Q: The target is a PLD phosphodiesterase domain-containing protein from Chitinophagia: MAEPNQKKSHKYSPCNKVKLVRGGREYFDMLLLLINNAKESIHLQSYIYSDDETGCLIADALQAAVKRNVQVYLLADGYASQALSKEFIDGLNDAGINFKFFEPFYKSKYFYFGRRMHHKVFVADASYVLVGGINITNRYNDMPGQPAWLDFALYAEGEIAKQLCILCWKTWNDFATNMSITP

The starting nanobody, numbered sequentially along its chain, is: QVQLVESGGGSAQPGGSLRLSCAVSGSIPLYLSMGWFRQAPGKQRELVARIYYARGTINYADSVKGRFTISRDNGWNTVYLQSNSLKPEDSAVYYCNVKSPKSFFGPRYEYWGQGTQVTVSS

Computed backbone of the complex, before any changes:
Amino acid sequence: MAEPNQKKSHKYSPCNKVKLVRGGREYFDMLLLLINNAKESIHLQSYIYSDDETGCLIADALQAAVKRNVQVYLLADGYASQALSKEFIDGLNDAGINFKFFEPFYKSKYFYFGRRMHHKVFVADASYVLVGGINITNRYNDMPGQPAWLDFALYAEGEIAKQLCILCWKTWNDFATNMSITP
Amino acid sequence: QVQLVESGGGSAQPGGSLRLSCAVSGSIPLYLSMGWFRQAPGKQRELVARIYYARGTINYADSVKGRFTISRDNGWNTVYLQSNSLKPEDSAVYYCNVKSPKSFFGPRYEYWGQGTQVTVSS
Repeated sequence: MAEPNQKKSHKYSPCNKVKLVRGGREYFDMLLLLINNAKESIHLQSYIYSDDETGCLIADALQAAVKRNVQVYLLADGYASQALSKEFIDGLNDAGINFKFFEPFYKSKYFYFGRRMHHKVFVADASYVLVGGINITNRYNDMPGQPAWLDFALYAEGEIAKQLCILCWKTWNDFATNMSITP
Repeated sequence: QVQLVESGGGSAQPGGSLRLSCAVSGSIPLYLSMGWFRQAPGKQRELVARIYYARGTINYADSVKGRFTISRDNGWNTVYLQSNSLKPEDSAVYYCNVKSPKSFFGPRYEYWGQGTQVTVSS
């Protein structure tokens, strides 16, 4: 019997490698490691991004990546991250981090009206991926006297990383804005 | 091909200073840490200083704390060891080391330079 669908099997087999990553210190150590190793591009899309200790820690690493000539794209949900100050956002942009809010009403009111970006995706160099429920805020990091909220992410390598990079670009291009919808 | 090239070694008088450099060339997929080791004649190779990529944590050997400073360039392609207040017991061959994570699914790699001699007069 011929193996006519061998190529289709390989698309669903271990061409992608995945690993479970616990929230808290493990997640943020891996995120920092991947940011600090990035050579070409970073997409970080987060539902909540706070300008607390955790948010500043990640912003500093992203700024260092920009100084290495890495292209950095940071996307945060416009509603869930609306507490970010103008000063913090200006600081990101001044550092060369391309920052935008996810605001689907602005770009695609017929299709995404009222929807929020709940995904949390990190992609470095279209090659290394973290996907999961971890937000960039102290609540999801191990802090002195307060353990992180229990959650998980997946670390992945392989074809999935290229696909998630394409998805991150699509979200960035189609649903992101510099402008607040709130008048 | 990965190569680690040390420079900045040489002779110094006690109390003097040397700055060692290690340039990394070639393709290393992921870095875990960069650091310096040394080996004196008849002794085992020992850690001098290491800096980790995740949080920038630095570990020094007790024998060099307060005298040596490890640093790196913005691109993480070069690591430095500023070696102040040198003593005769600091005389050794100094080796650059890069520890790579196993791409989290592959083997762990350690890369070594060929070494640079530091000699402190007695």

A: All structures and binding changes here are computed predictions, not laboratory measurements.

Q: The binder's Pro29, in CDR1, only grazes the target's Lys39 and Tyr128. By your best estimate, does phenylalanine in place of Pro29 strengthen, weaken or preserve binding?

A: It weakens it greatly, by this estimate, and the binder can no longer be placed reliably. Proline restricts the backbone, so it may help shape CDR1 despite touching so little.

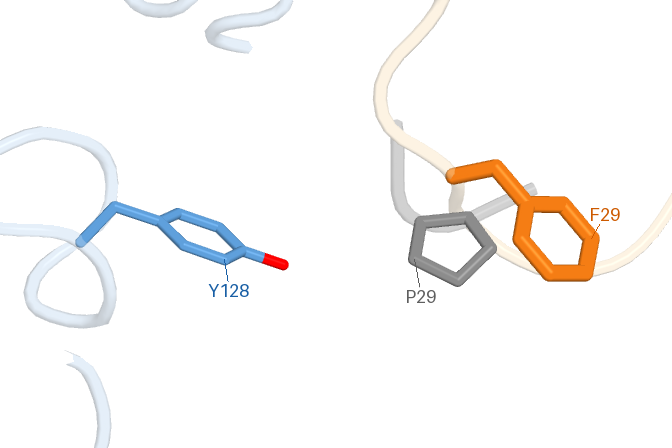
Phenylalanine in place of Pro29 near the target's Tyr128, with the old side chain gray, the new one orange and the target blue. In every panel, a dashed line is a polar contact in that particular model; the text goes by what most predictions agree on, which may be fewer bonds.

Q: The binder's Ser103, in CDR3, makes no consistent contact with the target. With tyrosine in place of Ser103, how does the design compare with the running best?

A: It is predicted to bind far worse, with no dependable bound structure. No lost contact explains this, though the ring may be too bulky for this part of the loop.

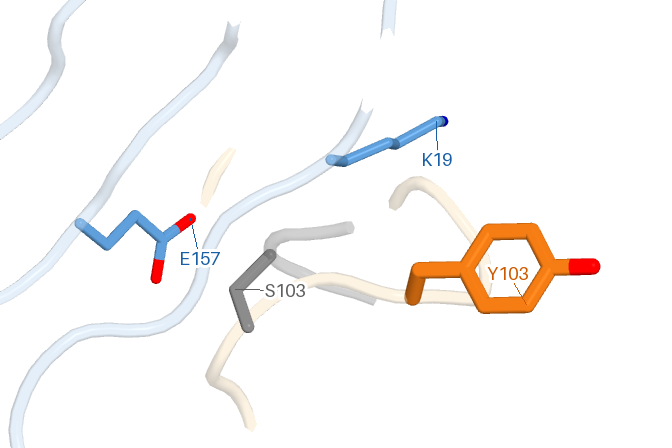
Tyrosine in place of Ser103, overlaid on the earlier pose, with the target's Lys19 and Glu157.

Q: The binder's Leu30, in CDR1, rests against the target's Leu34, Asn37 and Tyr128. Would isoleucine in place of Leu30 hurt binding?

A: Yes, it's predicted to hurt badly, leaving the binder's position uncertain. Both residues are hydrophobic and equal in size but branch differently, which suggests that this spot between helix and strand is sensitive to shape.

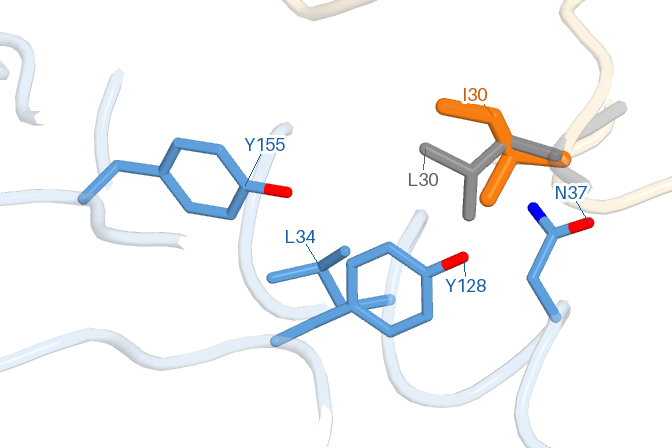
Isoleucine in place of Leu30, overlaid on the earlier pose, with the target's Leu34, Asn37, Tyr128 and Tyr155.

Q: Return to the binder's Pro29, which brushes the target's Lys39 and Tyr128. In which direction does leucine in place of Pro29 shift predicted affinity?

A: Downward; predicted affinity drops, though less than with phenylalanine, and again no trustworthy arrangement emerges. Both replacements are larger and lack proline's backbone ring, so the loop may need its compactness or its stiffness.

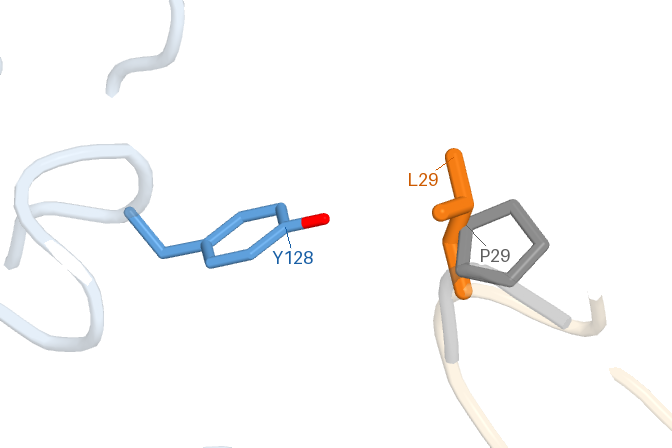
Leucine in place of Pro29, near the target's Tyr128.

Q: Would arginine in place of Leu30, the binder residue lying against the target's Leu34, Asn37 and Tyr128, tighten or loosen the grip?

A: Loosen it sharply, the prediction says, with no convincing fit to the target. A long, charged side chain probably suits this largely nonpolar patch poorly, in both shape and chemistry.

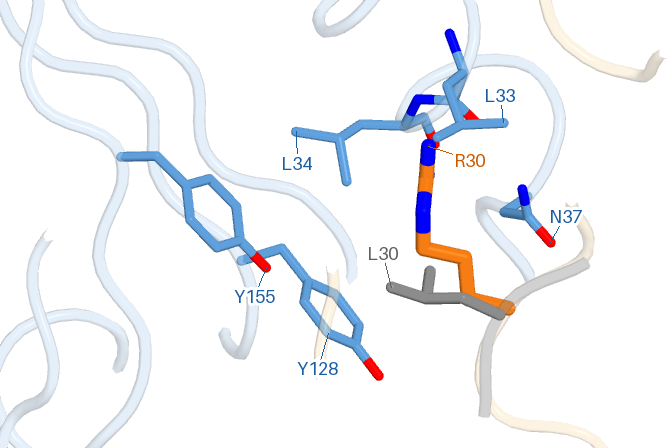
Arginine in place of Leu30, overlaid on the earlier pose, with the target's Leu33, Leu34, Asn37, Tyr128 and Tyr155.

Q: The binder's Arg55, in CDR2, forms a salt bridge with the target's Asp29 and lies against its Leu32 and its like-charged Arg25. Is the design with isoleucine in place of Arg55 predicted to bind less well than the running best?

A: Yes, much weaker binding is predicted, and the complex becomes uncertain. Isoleucine cannot pair with Asp29, and that pairing seems to outweigh any repulsion from Arg25.

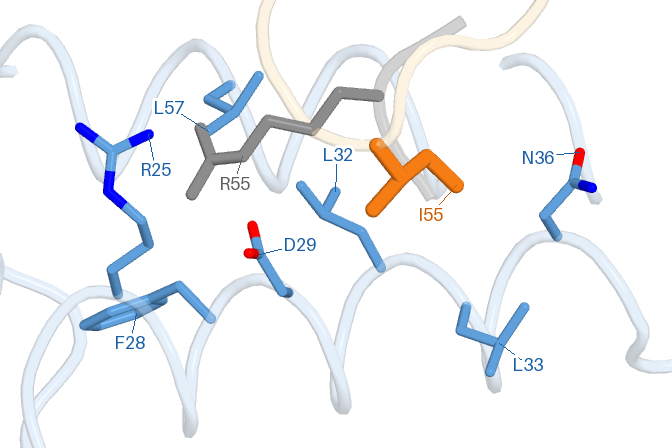
Isoleucine in place of Arg55, with target residues including Arg25, Asp29 and Leu32.

Q: The binder's Tyr31, in CDR1, makes a backbone hydrogen bond to the target's Asn37. What is your estimate for isoleucine in place of Tyr31?

A: It strengthens binding, by this prediction, and the design with Ile31 becomes the running best. The same hydrogen bond remains, so the contacts don't explain the gain. A smaller side chain that branches near the backbone may help the loop settle.

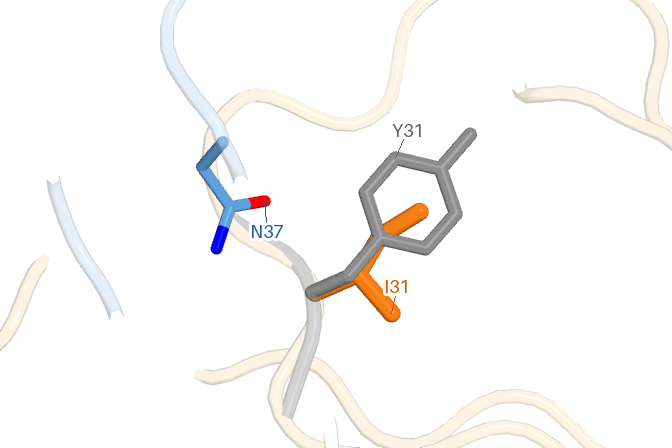
Isoleucine in place of Tyr31, beside the target's Asn37.

Q: The binder's Ile31 now holds that backbone bond to the target's Asn37. With threonine in place of Ile31, how does the design compare with the running best?

A: It is predicted to bind comparably, so Ile31 stays. The bond persists, and since polar threonine branches as isoleucine does, shape may matter more here than hydrophobicity.

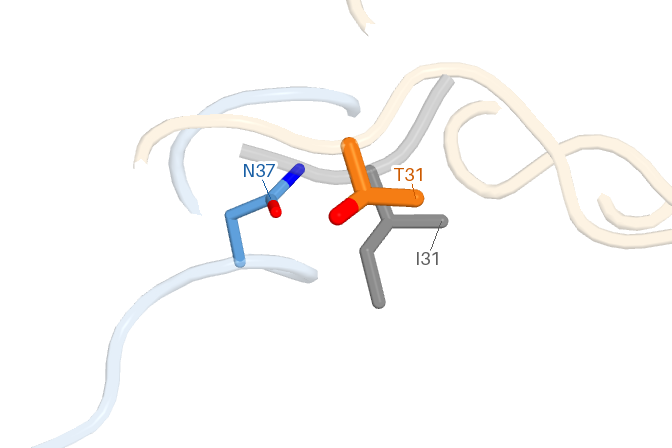
Threonine in place of Ile31, beside the target's Asn37.

Q: The binder's Arg55 still pairs with the target's Asp29 and touches its Arg25 and Leu32. Would tyrosine in place of Arg55 hurt binding?

A: Yes, it's predicted to hurt severely, and no reliable binding mode appears. Tyrosine can hydrogen-bond but, like isoleucine, carries no positive charge, which again points to the salt bridge.

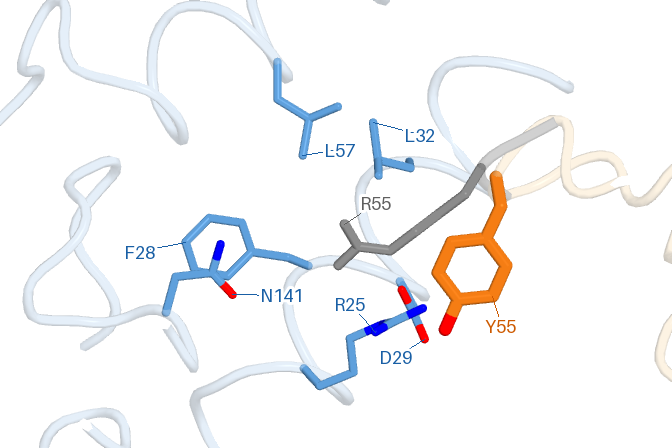
Tyrosine in place of Arg55, overlaid on the earlier pose, with target residues including Arg25, Asp29 and Leu32.

Q: The binder's Ala54, in CDR2, touches the target's Leu33 and makes a backbone hydrogen bond to its Asn36. Which way does tryptophan in place of Ala54 move predicted affinity?

A: Downward; predicted affinity falls steeply, and the binder has no well-defined position. Alanine sits close against the target's helix, where there is probably no room for a double ring.

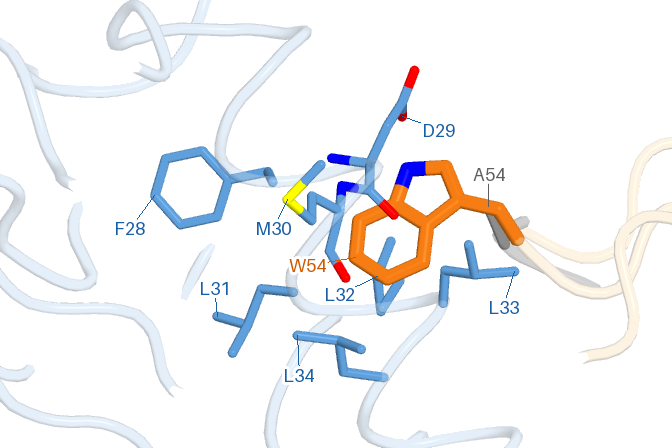
Tryptophan in place of Ala54, overlaid on the earlier pose, with the target's helix from Phe28 to Leu34.

Q: In the running best, the binder's Phe104, in CDR3, contacts the target's Met30, Leu33 and Tyr155, with a backbone hydrogen bond to Glu157. Would leucine in place of Phe104 tighten or loosen the grip?

A: Tighten it, by prediction, so Leu104 joins Ile31 in the running best. Leucine keeps Met30, Tyr155 and the bond to Glu157 but loses Leu33, while the binder's Arg55 gains close contact with the target's Asp29. A smaller hydrophobic side chain may let the binder seat more snugly.

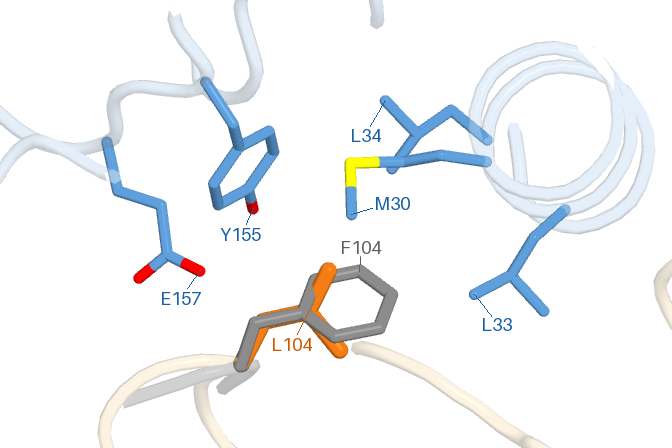
Leucine in place of Phe104, with the target's Met30, Leu33, Leu34, Tyr155 and Glu157.

Q: The binder's Tyr53, in CDR2, lies against the target's Asn36 and Asn37 and makes a backbone hydrogen bond to Asn36. Is the design with histidine in place of Tyr53 expected to bind less well than the running best?

A: No, comparable binding is predicted, and Tyr53 stays. Histidine keeps both interactions with Asn36 but no longer touches Asn37, which suggests that this last contact contributes little.

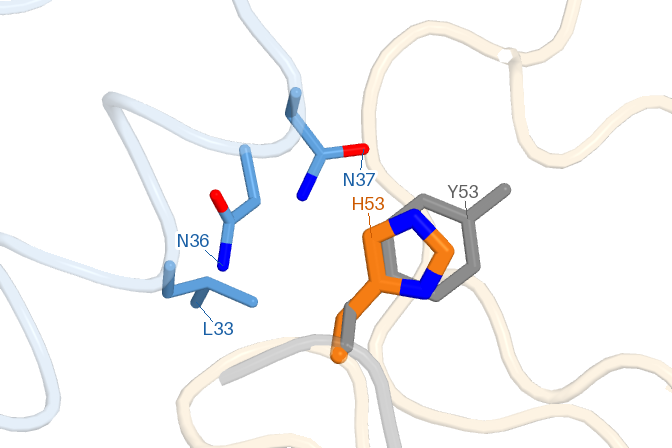
Histidine in place of Tyr53, with the target's Leu33, Asn36 and Asn37.

Q: The binder's Phe105, in CDR3, covers the target's Lys17, Val18, Lys19, Tyr155 and Glu157. Do you estimate that threonine in place of Phe105 strengthens, weakens or preserves binding?

A: It weakens it, by this estimate. Threonine makes no lasting contact, probably being too small to span these strands as the ring does. Elsewhere, the binder's Ile28 loses a backbone hydrogen bond to the target's Lys39, and its Tyr53 stops leaning on Asn36 and Asn37, so Phe105 may steady the wider interface.

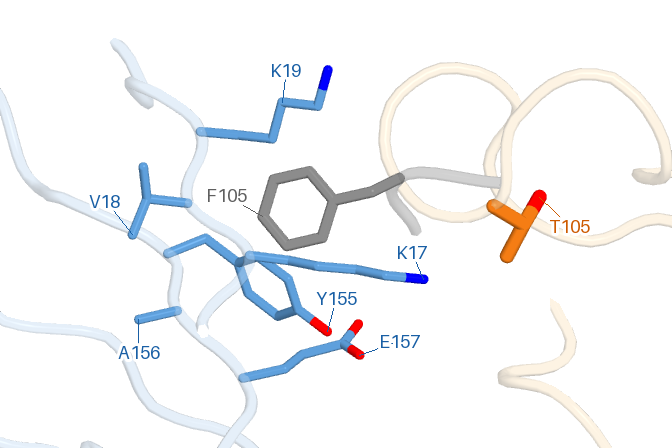
Threonine in place of Phe105, with the target's Lys17, Val18, Lys19, Tyr155, Ala156 and Glu157.

Q: The binder's Tyr53 rests on the target's Asn36 and Asn37, with its backbone bonded to Asn36. With valine in place of Tyr53, how does the design compare with the running best?

A: It is predicted to bind better, and Val53 is carried forward with Ile31 and Leu104. The backbone bond survives, while the side chain trades the two asparagines for the target's Leu33. That hydrophobic pairing, which neither tyrosine nor histidine makes, is a likely source of the gain.

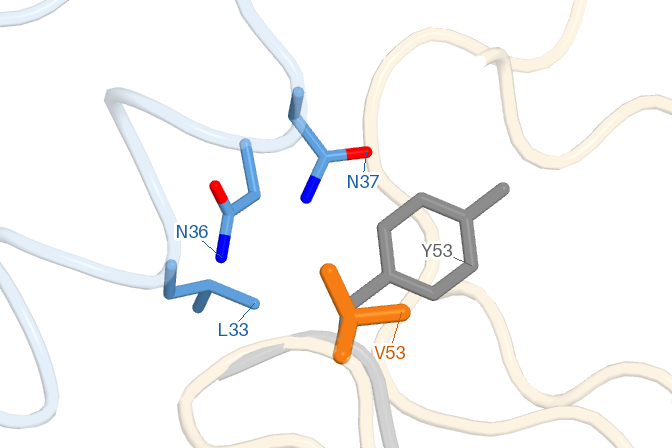
Valine in place of Tyr53, with the target's Leu33, Asn36 and Asn37.

Q: The binder's Leu104 now touches the target's Met30, Leu33 and Tyr155, with backbone hydrogen bonds to Lys19 and Glu157. Would tyrosine in place of Leu104 hurt binding?

A: Yes, it's predicted to hurt. Tyrosine only skims Glu157, and the binder's Ser103 loses its own hydrogen bond to that residue. New contacts from the binder's Leu30, Ala54 and Ser103 to the target's Leu34, Leu32 and Tyr155, respectively, don't compensate. Since phenylalanine also trails leucine, this hydrophobic site seems to prefer something smaller than a ring.

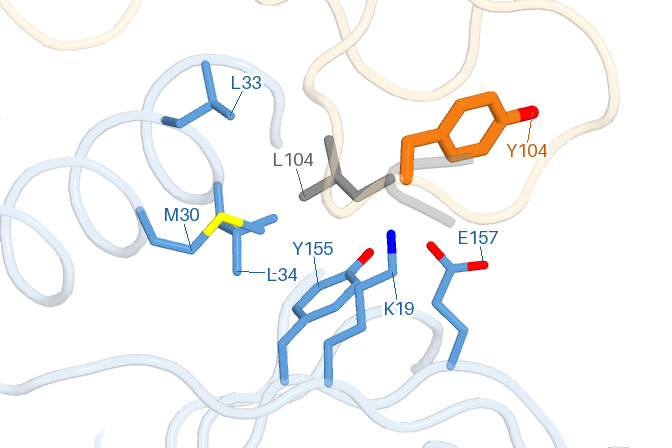
Tyrosine in place of Leu104, with target residues including Lys19, Met30, Leu33, Tyr155 and Glu157.

Q: In the running best, the binder's Leu30 sits against the target's Asn37 and Tyr128. In which direction does glycine in place of Leu30 shift predicted affinity?

A: Downward; predicted affinity drops a long way, and the binder's placement is unresolved. Glycine leaves no side chain to fill the spot and may also make the loop too flexible.

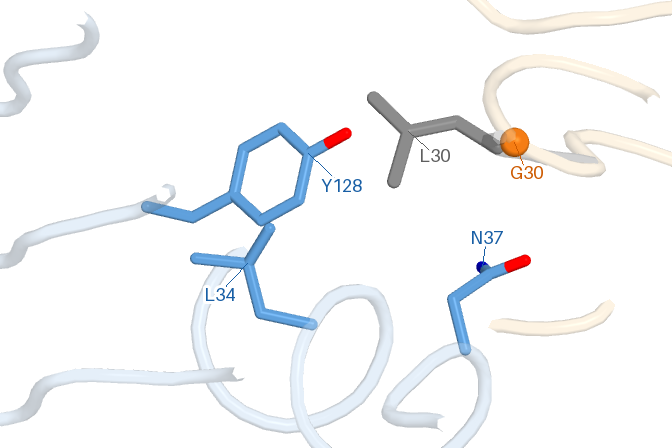
Glycine in place of Leu30, overlaid on the earlier pose, with the target's Leu34, Asn37 and Tyr128.

Q: Would valine in place of Leu30, with those same contacts to the target's Asn37 and Tyr128 at stake, tighten or loosen the grip?

A: Loosen it, by prediction, though less drastically than glycine. Valine keeps Tyr128 but touches Leu33 instead of Asn37, and the binder's Leu104 loses the target's Met30. Together with the isoleucine result, this suggests that the site needs leucine's particular reach and shape.

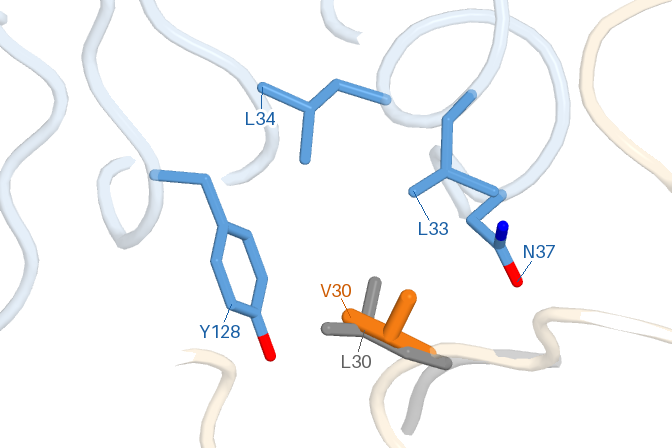
Valine in place of Leu30, with the target's Leu33, Leu34, Asn37 and Tyr128.

Q: Which design is the best overall?

A: The one with three mutations: isoleucine in place of Tyr31, valine in place of Tyr53 and leucine in place of Phe104. It is predicted to bind far better than the starting nanobody, with a confidently modelled interface.

Its sequence is: QVQLVESGGGSAQPGGSLRLSCAVSGSIPLILSMGWFRQAPGKQRELVARIYVARGTINYADSVKGRFTISRDNGWNTVYLQSNSLKPEDSAVYYCNVKSPKSLFGPRYEYWGQGTQVTVSS

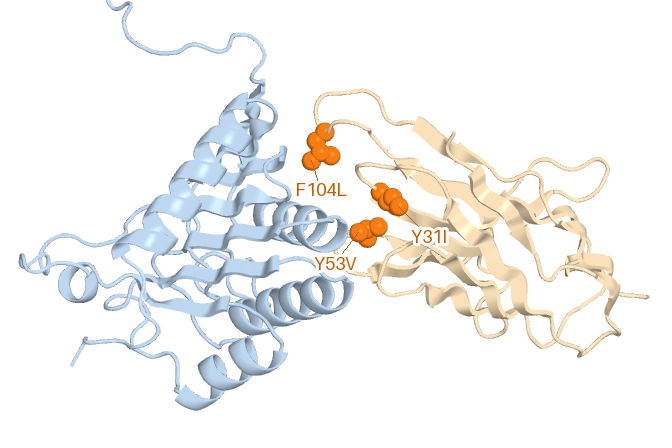
The whole final complex, with the target pale blue, the binder pale orange and the side chains that differ from the start as orange spheres.

Q: What does this target want from a binder?

A: Along the target's helix, the predictions favor compact hydrophobic side chains: the binder's Val53 and Ala54 against Leu33, and its Leu104 among Met30, Leu33 and the strand residue Tyr155. They favor leucine specifically at binder position 30, against Asn37 and Tyr128, arginine at 55 to pair with Asp29, and a broad ring at 105 to cover the strands around Val18 and Tyr155.

Backbone hydrogen bonds run from binder position 31 to Asn37, from 53 and 54 to Asn36, and from 104 to Lys19 and Glu157. Isoleucine or threonine suits position 31, while Pro29 and Ser103 seem worth keeping. The predictions argue against aromatic bulk at 29, 54, 103 and 104, against losing the charge at 55 or the ring at 105, and against even conservative changes to Leu30.